The target is the flagellar motor switch protein FliG C-terminal domain-containing protein from Parcubacteria group bacterium Gr01-1014_8.

Target sequence: MDPQQLMAQGREMLVKELNLAHLTEEEQDQILDGLGEVLLRRVLLKMLELMPESERENFGKLFAAQDAEGMQAVVVKYIPNANDVIKAELRAGIDEHKRLVGEAVARDAASAPTP

Starting nanobody, numbered sequentially: QVQLQESGGGLVQAGGSLRLSCAASGSTFNFAAAGWYRQAPGKQRELVAHSAIVSPLTYADSVKGRFTISRDNAKNTVYLQMNSLKPEDTAVYYCNAPKGLFSSSEGNYWGQGTQVTVSS

Predicted starting complex, target first:
Amino acid sequence: MDPQQLMAQGREMLVKELNLAHLTEEEQDQILDGLGEVLLRRVLLKMLELMPESERENFGKLFAAQDAEGMQAVVVKYIPNANDVIKAELRAGIDEHKRLVGEAVARDAASAPTP
Amino acid sequence: QVQLQESGGGLVQAGGSLRLSCAASGSTFNFAAAGWYRQAPGKQRELVAHSAIVSPLTYADSVKGRFTISRDNAKNTVYLQMNSLKPEDTAVYYCNAPKGLFSSSEGNYWGQGTQVTVSS
């Protein structure tokens, strides 16, 4: 399956899981783009935690330079279970997002004017 | 309003090299993911190369070792270096860059394409 199909499937799943179907595509994009940035940051921070301390400065420089090939070489060398780490961090970040949204919805419902 | 502009295509003899460029305009996005696709006459469009920050670089088997995807963040540009070109590489090459990992089709940008023709 090519990356475009994987991205479309992931988006469709998140729209359903996060109950975003009532929103416009533009509104969905705002939420999902923000979530995507948070999820990427979670994954990168976990990778920094798992690699040797001596490699962290170099990895940060590779990220700042957007050197995807260099970053992948470091990950392959030091984090053999990186795919499992990524999956777990994505799941954890999605679950945290759902919890935070659920708390906000409950708060709004408790304070909303009664018709 | 992001537009992708490919350049660097043309006619080249077999064994030659070309570098394709894909420049983004009207955008400040950072190319978290980017890809090159190609479509030859009578064939379906196929992935050539794909780069993403947290996943392996991906190349079609037919181009591995000959093509390299790269980026220059300062120029907001993604490249495809094509070496040891073959007549089979003749196609229209398209770049693709989503705004984010889960962007809608409206946030998923495609260039207009650049023709690469490799003569024997």

Every structure here, and every gain or loss in binding, is computed rather than measured.

## Mutant 1: L57F and F102Y

Problem: Binder L57 in CDR2 touches target E69. F102 in CDR3 lies against target R11, L14, L32, G36 and L39, and its backbone hydrogen-bonds to R11. What do L57F and F102Y do together?

Solution: They are predicted to weaken binding greatly, so the parent sequence stays. The model cannot place this mutant reliably, leaving no contacts to explain the loss or to tell the replacements apart.

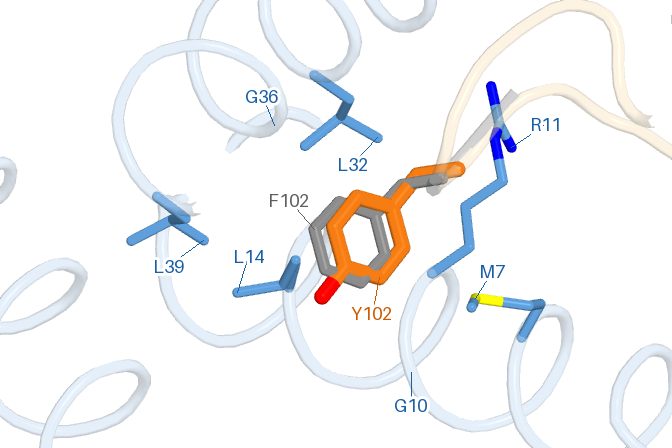
F102Y near target R11, L14 and L39, with the old side chain gray, the new one orange and target residues blue. In every panel, a dashed line is a polar contact in that particular model; the text follows the consensus of the predictions, so the two can differ.

## Mutant 2: A52I and P98R

Problem: Binder A52 in CDR2 only grazes target A68, while P98 in CDR3 rests on target M7. How do A52I and P98R fare?

Solution: Predicted binding strengthens greatly, and this becomes the parent sequence. R98 keeps the M7 contact and hydrogen-bonds to target Q4, while I52 brushes target P3 and M7. Binder A33 and Y37 gain contacts with target M7 and D2. A fuller hold on the target's N-terminal end probably outweighs the lost salt bridge between binder K99 and target D33, though neither replacement can be credited alone.

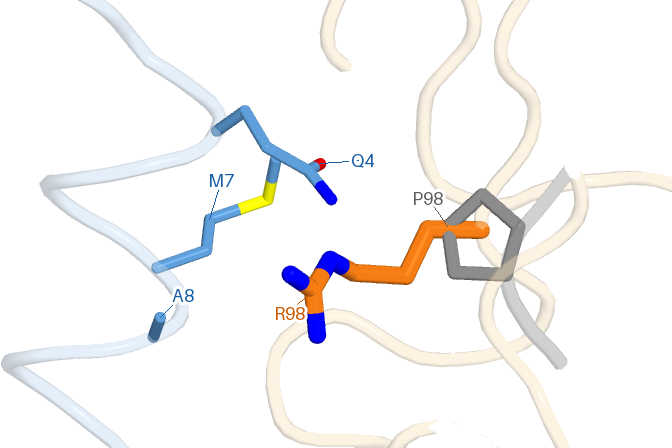
P98R beside target Q4, M7 and A8.

## Mutant 3: L57G

Problem: Binder L57 now sits against target Q72. What happens when L57G removes its side chain?

Solution: The replacement is predicted to strengthen binding and joins the parent sequence. The G57 backbone hydrogen-bonds to target N83, the binder's S55 backbone bonds to target Q72, and binder P56 meets target V75. Glycine's small size and flexibility probably let CDR2 settle against the target, although binder I53 and V54 give up some contacts.

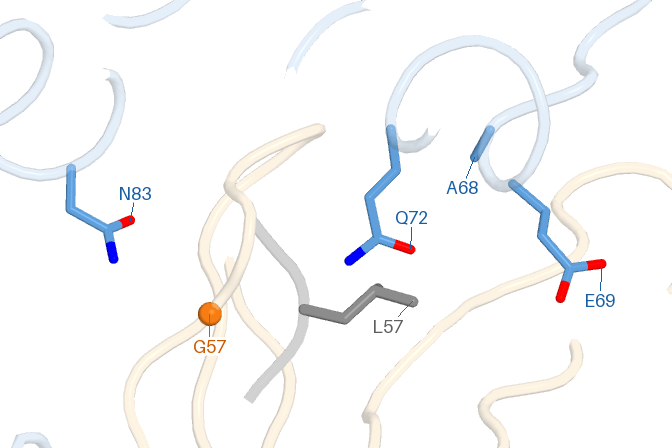
L57G with target E69, Q72 and N83.

## Mutant 4: S55T and F102L

Problem: Binder S55 in CDR2 makes a backbone hydrogen bond to target Q72, and F102 covers target G10, R11, L14 and L39. What follows from S55T with F102L?

Solution: Binding is predicted to weaken sharply, and both are dropped. T55 trades the Q72 bond for contact with target I86. L102 keeps its backbone bond to R11 but lies against target L35, G36 and L39. Either threonine's branch or the missing aromatic ring could be responsible.

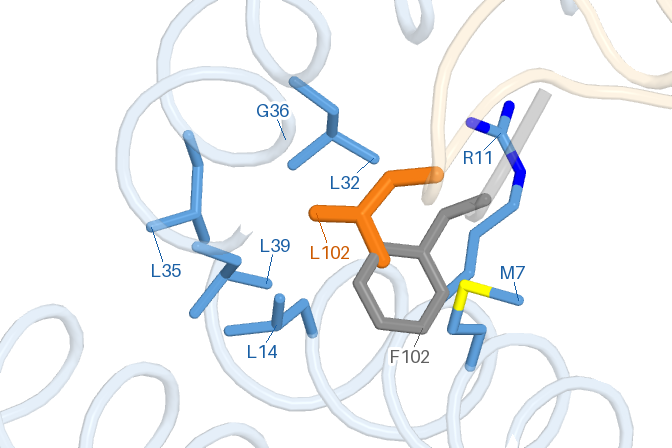
F102L among target R11, L14, L35, G36 and L39.

## Mutant 5: P56Y and R98Q

Problem: Binder P56 in CDR2 nestles against target V75, V76, A82 and N83. R98 hydrogen-bonds to target Q4 and touches M7. How do P56Y and R98Q change things?

Solution: The pair is predicted to weaken binding substantially and is discarded. Y56 retains A82 and N83 but leaves both valines, and the shorter Q98 only skims Q4 and M7. Lost nonpolar contact and a lost hydrogen bond may both contribute.

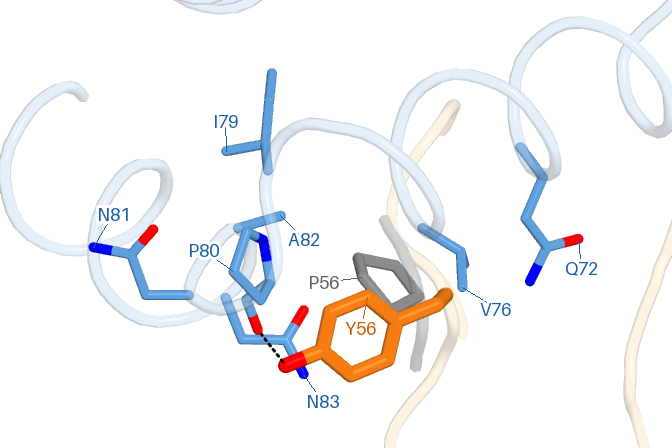
P56Y near target V76, A82 and N83.

## Mutant 6: F102Y and E106K

Problem: Binder F102 contacts target G10, R11, L14 and L39, while E106 in CDR3 is in faint contact with target D29. What is the effect of F102Y with E106K?

Solution: Together they are predicted to strengthen binding, and both enter the parent sequence. Y102 leaves L39 but keeps the other contacts and the backbone bond to R11. K106 lightly touches target E25 and D29, and binder Y37 gains a hydrogen bond to target Q4. A positive charge plausibly suits this acidic patch better than a negative one, but its share is not isolated. Tyrosine at 102 is evidently compatible here, casting some suspicion on L57F in mutant 1.

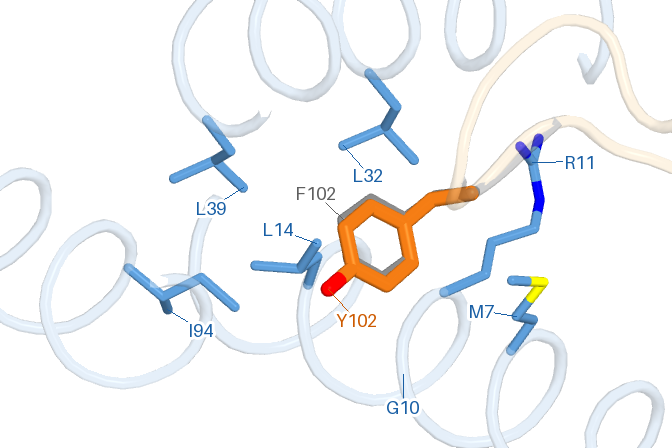
F102Y with target G10, R11, L14 and L39.

## Mutant 7: A33R

Problem: Binder A33 in CDR1 rests against target M7. What does A33R do?

Solution: Weaker binding is predicted, so alanine stays. R33 makes only glancing contact with M7, binder Y37 loses its hydrogen bonds to target D2 and Q4, and binder H50 leaves target P3. A long, charged side chain probably fits poorly beside the nonpolar methionine and disturbs its neighbors.

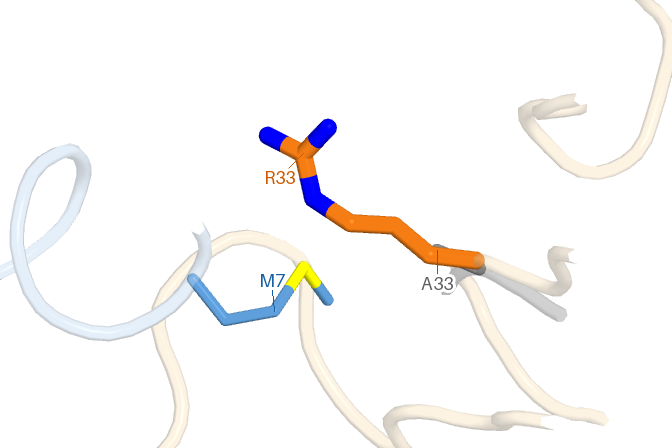
A33R next to target M7.

## Mutant 8: G57R

Problem: Binder G57 hydrogen-bonds to target N83 through its backbone. How does G57R compare?

Solution: It is predicted to weaken binding greatly, and glycine is kept. R57 forms a salt bridge with target E69 and touches Q72, but the N83 bond disappears. So do the bond from binder S55 to Q72 and the salt bridge from binder R19 to E69. As with leucine, a large side chain here seems to hinder the loop's backbone contacts.

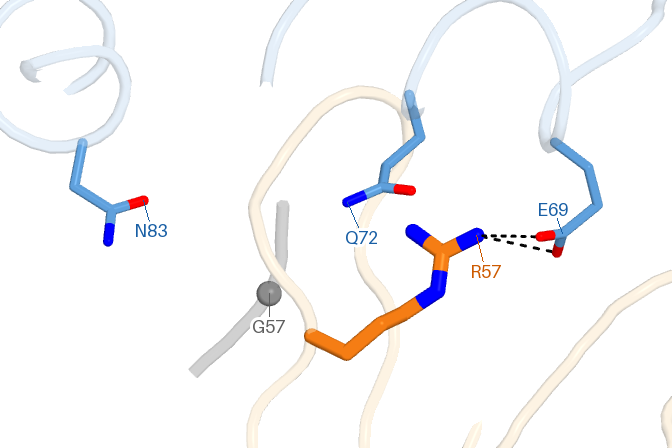
G57R with target E69, Q72 and N83.

## Mutant 9: S55T and S104H

Problem: Binder S55 has its backbone bond to target Q72. S104 in CDR3 touches target E25 and hydrogen-bonds to D29 through both backbone and side chain. What comes of S55T with S104H?

Solution: Predicted binding weakens considerably, leaving the parent sequence unchanged. T55 keeps the Q72 bond and adds target I86. H104 touches target R11 and hydrogen-bonds to E25, but holds D29 only through its backbone. Binder R19 and S70 also lose their bonds to target E69. The missing serine bond to D29 may matter, though S55T could share the cost.

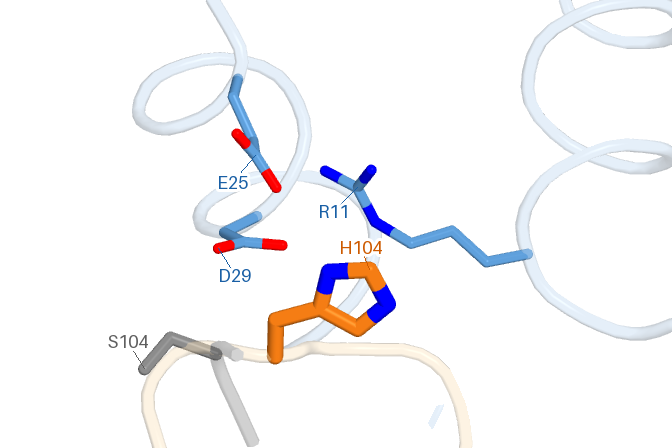
S104H near target R11, E25 and D29, with the old binder laid onto the new pose.

## Mutant 10: A33L and H50Y

Problem: Binder A33 touches target M7, and H50 in CDR2 touches target P3. What happens with the larger side chains of A33L and H50Y?

Solution: This mutant is predicted to weaken binding and is set aside. Both new residues keep the same partners, binder Y102 gains target M7, and binder R71 loses target A68. These modest changes do not clearly explain the result.

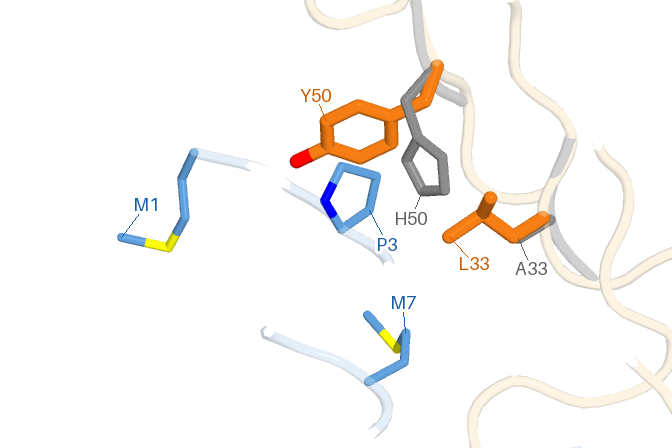
H50Y and A33L beside target M1, P3 and M7.

## Mutant 11: N96S and Y102L

Problem: Binder N96 in CDR3 hydrogen-bonds to target Q4, while Y102 lies along target G10, R11 and L14. Where do N96S and Y102L lead?

Solution: They are predicted to weaken binding, and neither is kept. S96 still bonds to Q4, but binder Y37 and W110 lose contact with it. L102 retains L14 and the R11 backbone bond and reaches target L32, L35, G36 and L39. Those added nonpolar contacts apparently cannot offset a looser hold on Q4, the loss of the ring, or both.

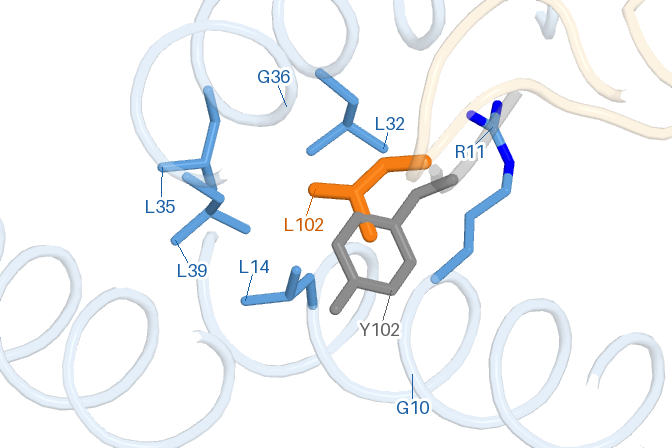
Y102L among target R11, L14, L32, L35 and L39.

## Mutant 12: V54H and L101R

Problem: Binder V54 in CDR2 contacts target A68, M71 and Q72, and L101 in CDR3 contacts target L40 and L90. How do V54H and L101R affect binding?

Solution: They are predicted to weaken it greatly, so the parent sequence stands. The binder shifts position, with H54 moving to target F63 and R101 just brushing target M7. Both replacements bring polar groups to largely nonpolar surfaces, which probably favor the original side chains.

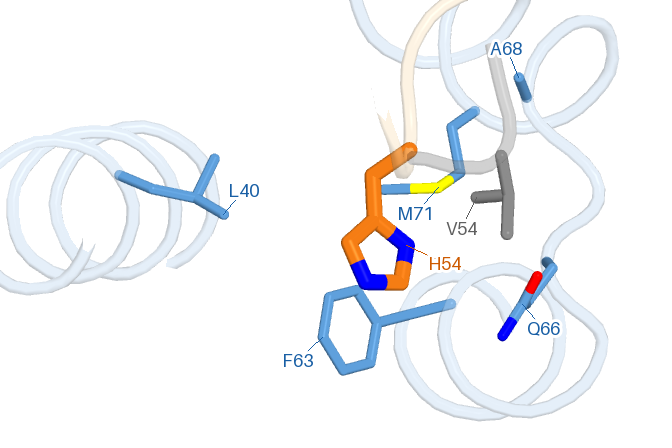
V54H near target F63, A68 and M71, with the old binder laid onto the new pose.

## Mutant 13: S104K

Problem: Binder S104 touches target E25 and hydrogen-bonds to D29. What does S104K do on its own?

Solution: It is predicted to weaken binding markedly, and serine remains. K104 forms a salt bridge with E25 but loses the D29 bonds and sits near the like charge of target R11. Binder S103 also loses its hydrogen bond to target D33. Serine's compact fit to D29 appears to be worth more than the new ion pair.

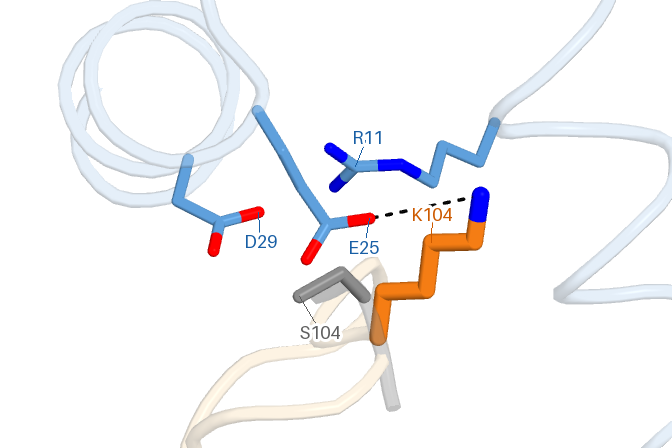
S104K with target R11, E25 and D29.

## Mutant 14: Y102I and S104H

Problem: Binder Y102 contacts target G10, R11 and L14, with a backbone bond to R11, while S104 bonds to target D29. What results from Y102I with S104H?

Solution: Binding is predicted to weaken steeply, and the mutant is not carried forward. The binder moves on the target. I102 touches target R11, L14, L32, L35 and G36 without the backbone bond, and H104 touches only R11. Losing both of these CDR3 anchors is the likely cause.

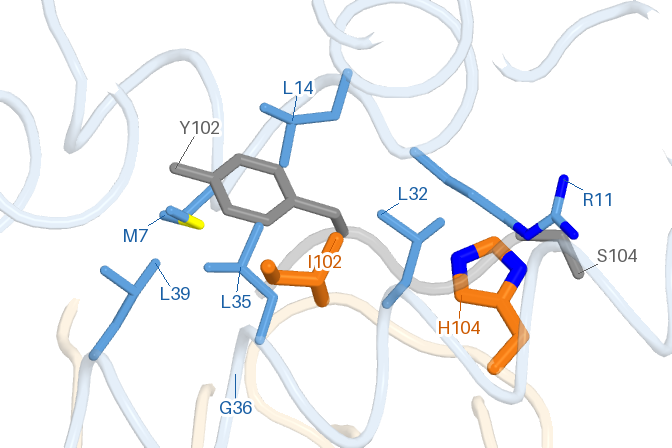
Y102I and S104H near target R11, L14, L32 and L35.

## Mutant 15: S104D and N108L

Problem: Binder S104 hydrogen-bonds to target D29, and N108 in CDR3 to target Q4. What about S104D with N108L?

Solution: The prediction is much weaker binding, so both are left behind. The binding position changes, and D104 keeps a backbone bond to D29 but brings a negative charge beside it. L108 finds no lasting partner. Charge repulsion and the lost Q4 bond are both plausible causes.

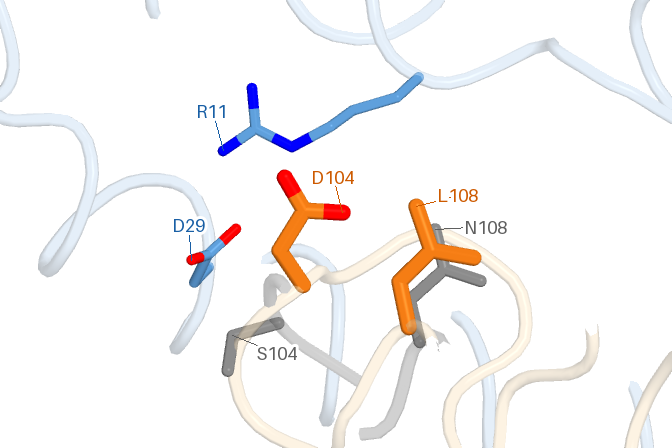
S104D and N108L with target R11 and D29, the old binder laid onto the new pose.

## Mutant 16: P56I and G100P

Problem: Binder P56 rests against target V75, V76 and A82, while G100 in CDR3 just reaches target D33. How do P56I and G100P fare?

Solution: They are predicted to weaken binding greatly and are not retained. I56 touches target Q72 and V75, and P100 meets target D29, L32 and D33. The binder shifts, its I53 and V54 losing target L44 and M71. Removing one proline and adding another may reshape both loops, but their effects cannot be separated.

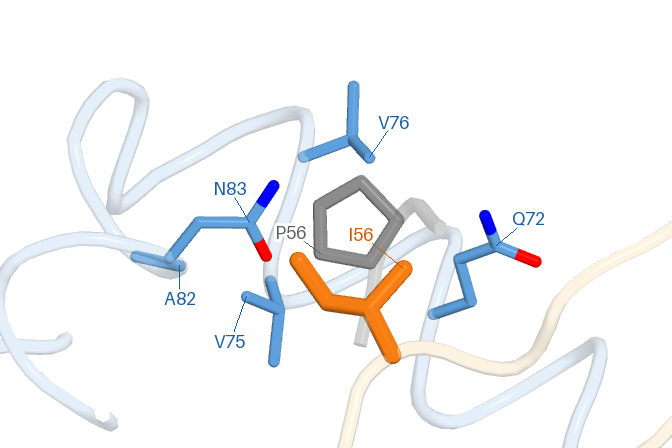
P56I with target Q72, V75, V76 and A82.

## What this target wants

The best design is mutant 6, which carries A52I, L57G, P98R, F102Y and E106K. It is predicted to bind far more strongly than the starting nanobody, with a confidently modelled interface.

Final sequence: QVQLQESGGGLVQAGGSLRLSCAASGSTFNFAAAGWYRQAPGKQRELVAHSIIVSPGTYADSVKGRFTISRDNAKNTVYLQMNSLKPEDTAVYYCNARKGLYSSSKGNYWGQGTQVTVSS

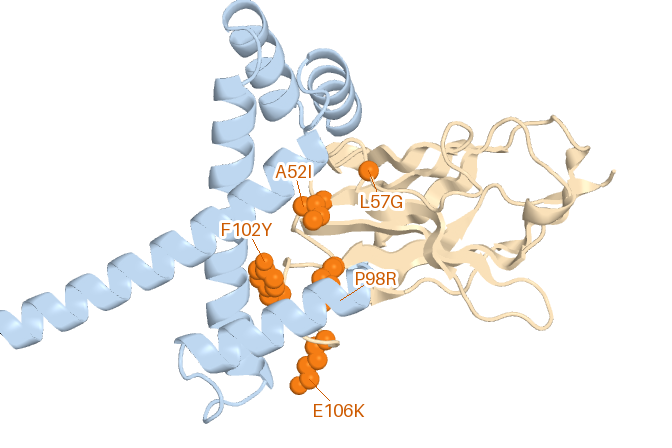
The final complex, with the target pale blue, the binder pale orange and side chains that differ from the start as orange spheres.

Around target Q4, the predictions favor hydrogen-bonding side chains at binder Y37, N96, R98 and N108. Beside target M7, they favor small A33, nonpolar I52 and the long side chain of R98. In CDR2, they favor nonpolar I53, V54 and P56 against the target's helices, with S55 and G57 allowing backbone bonds to target Q72 and N83. Binder R19 and S70 add bonds to target E69.

In CDR3, the predictions favor nonpolar L101 against target L40 and L90, an aromatic ring at 102 along target R11 and L14, and serines at 103 and 104 bonding to target D33 and D29. They also favor lysine at 106 near the acidic patch, though that preference, like several others, comes only from paired replacements.

The predictions argue against bulk at binder positions 33, 57 and 104, polar groups at 54 and 101, and giving up backbone hydrogen bonds for a new salt bridge.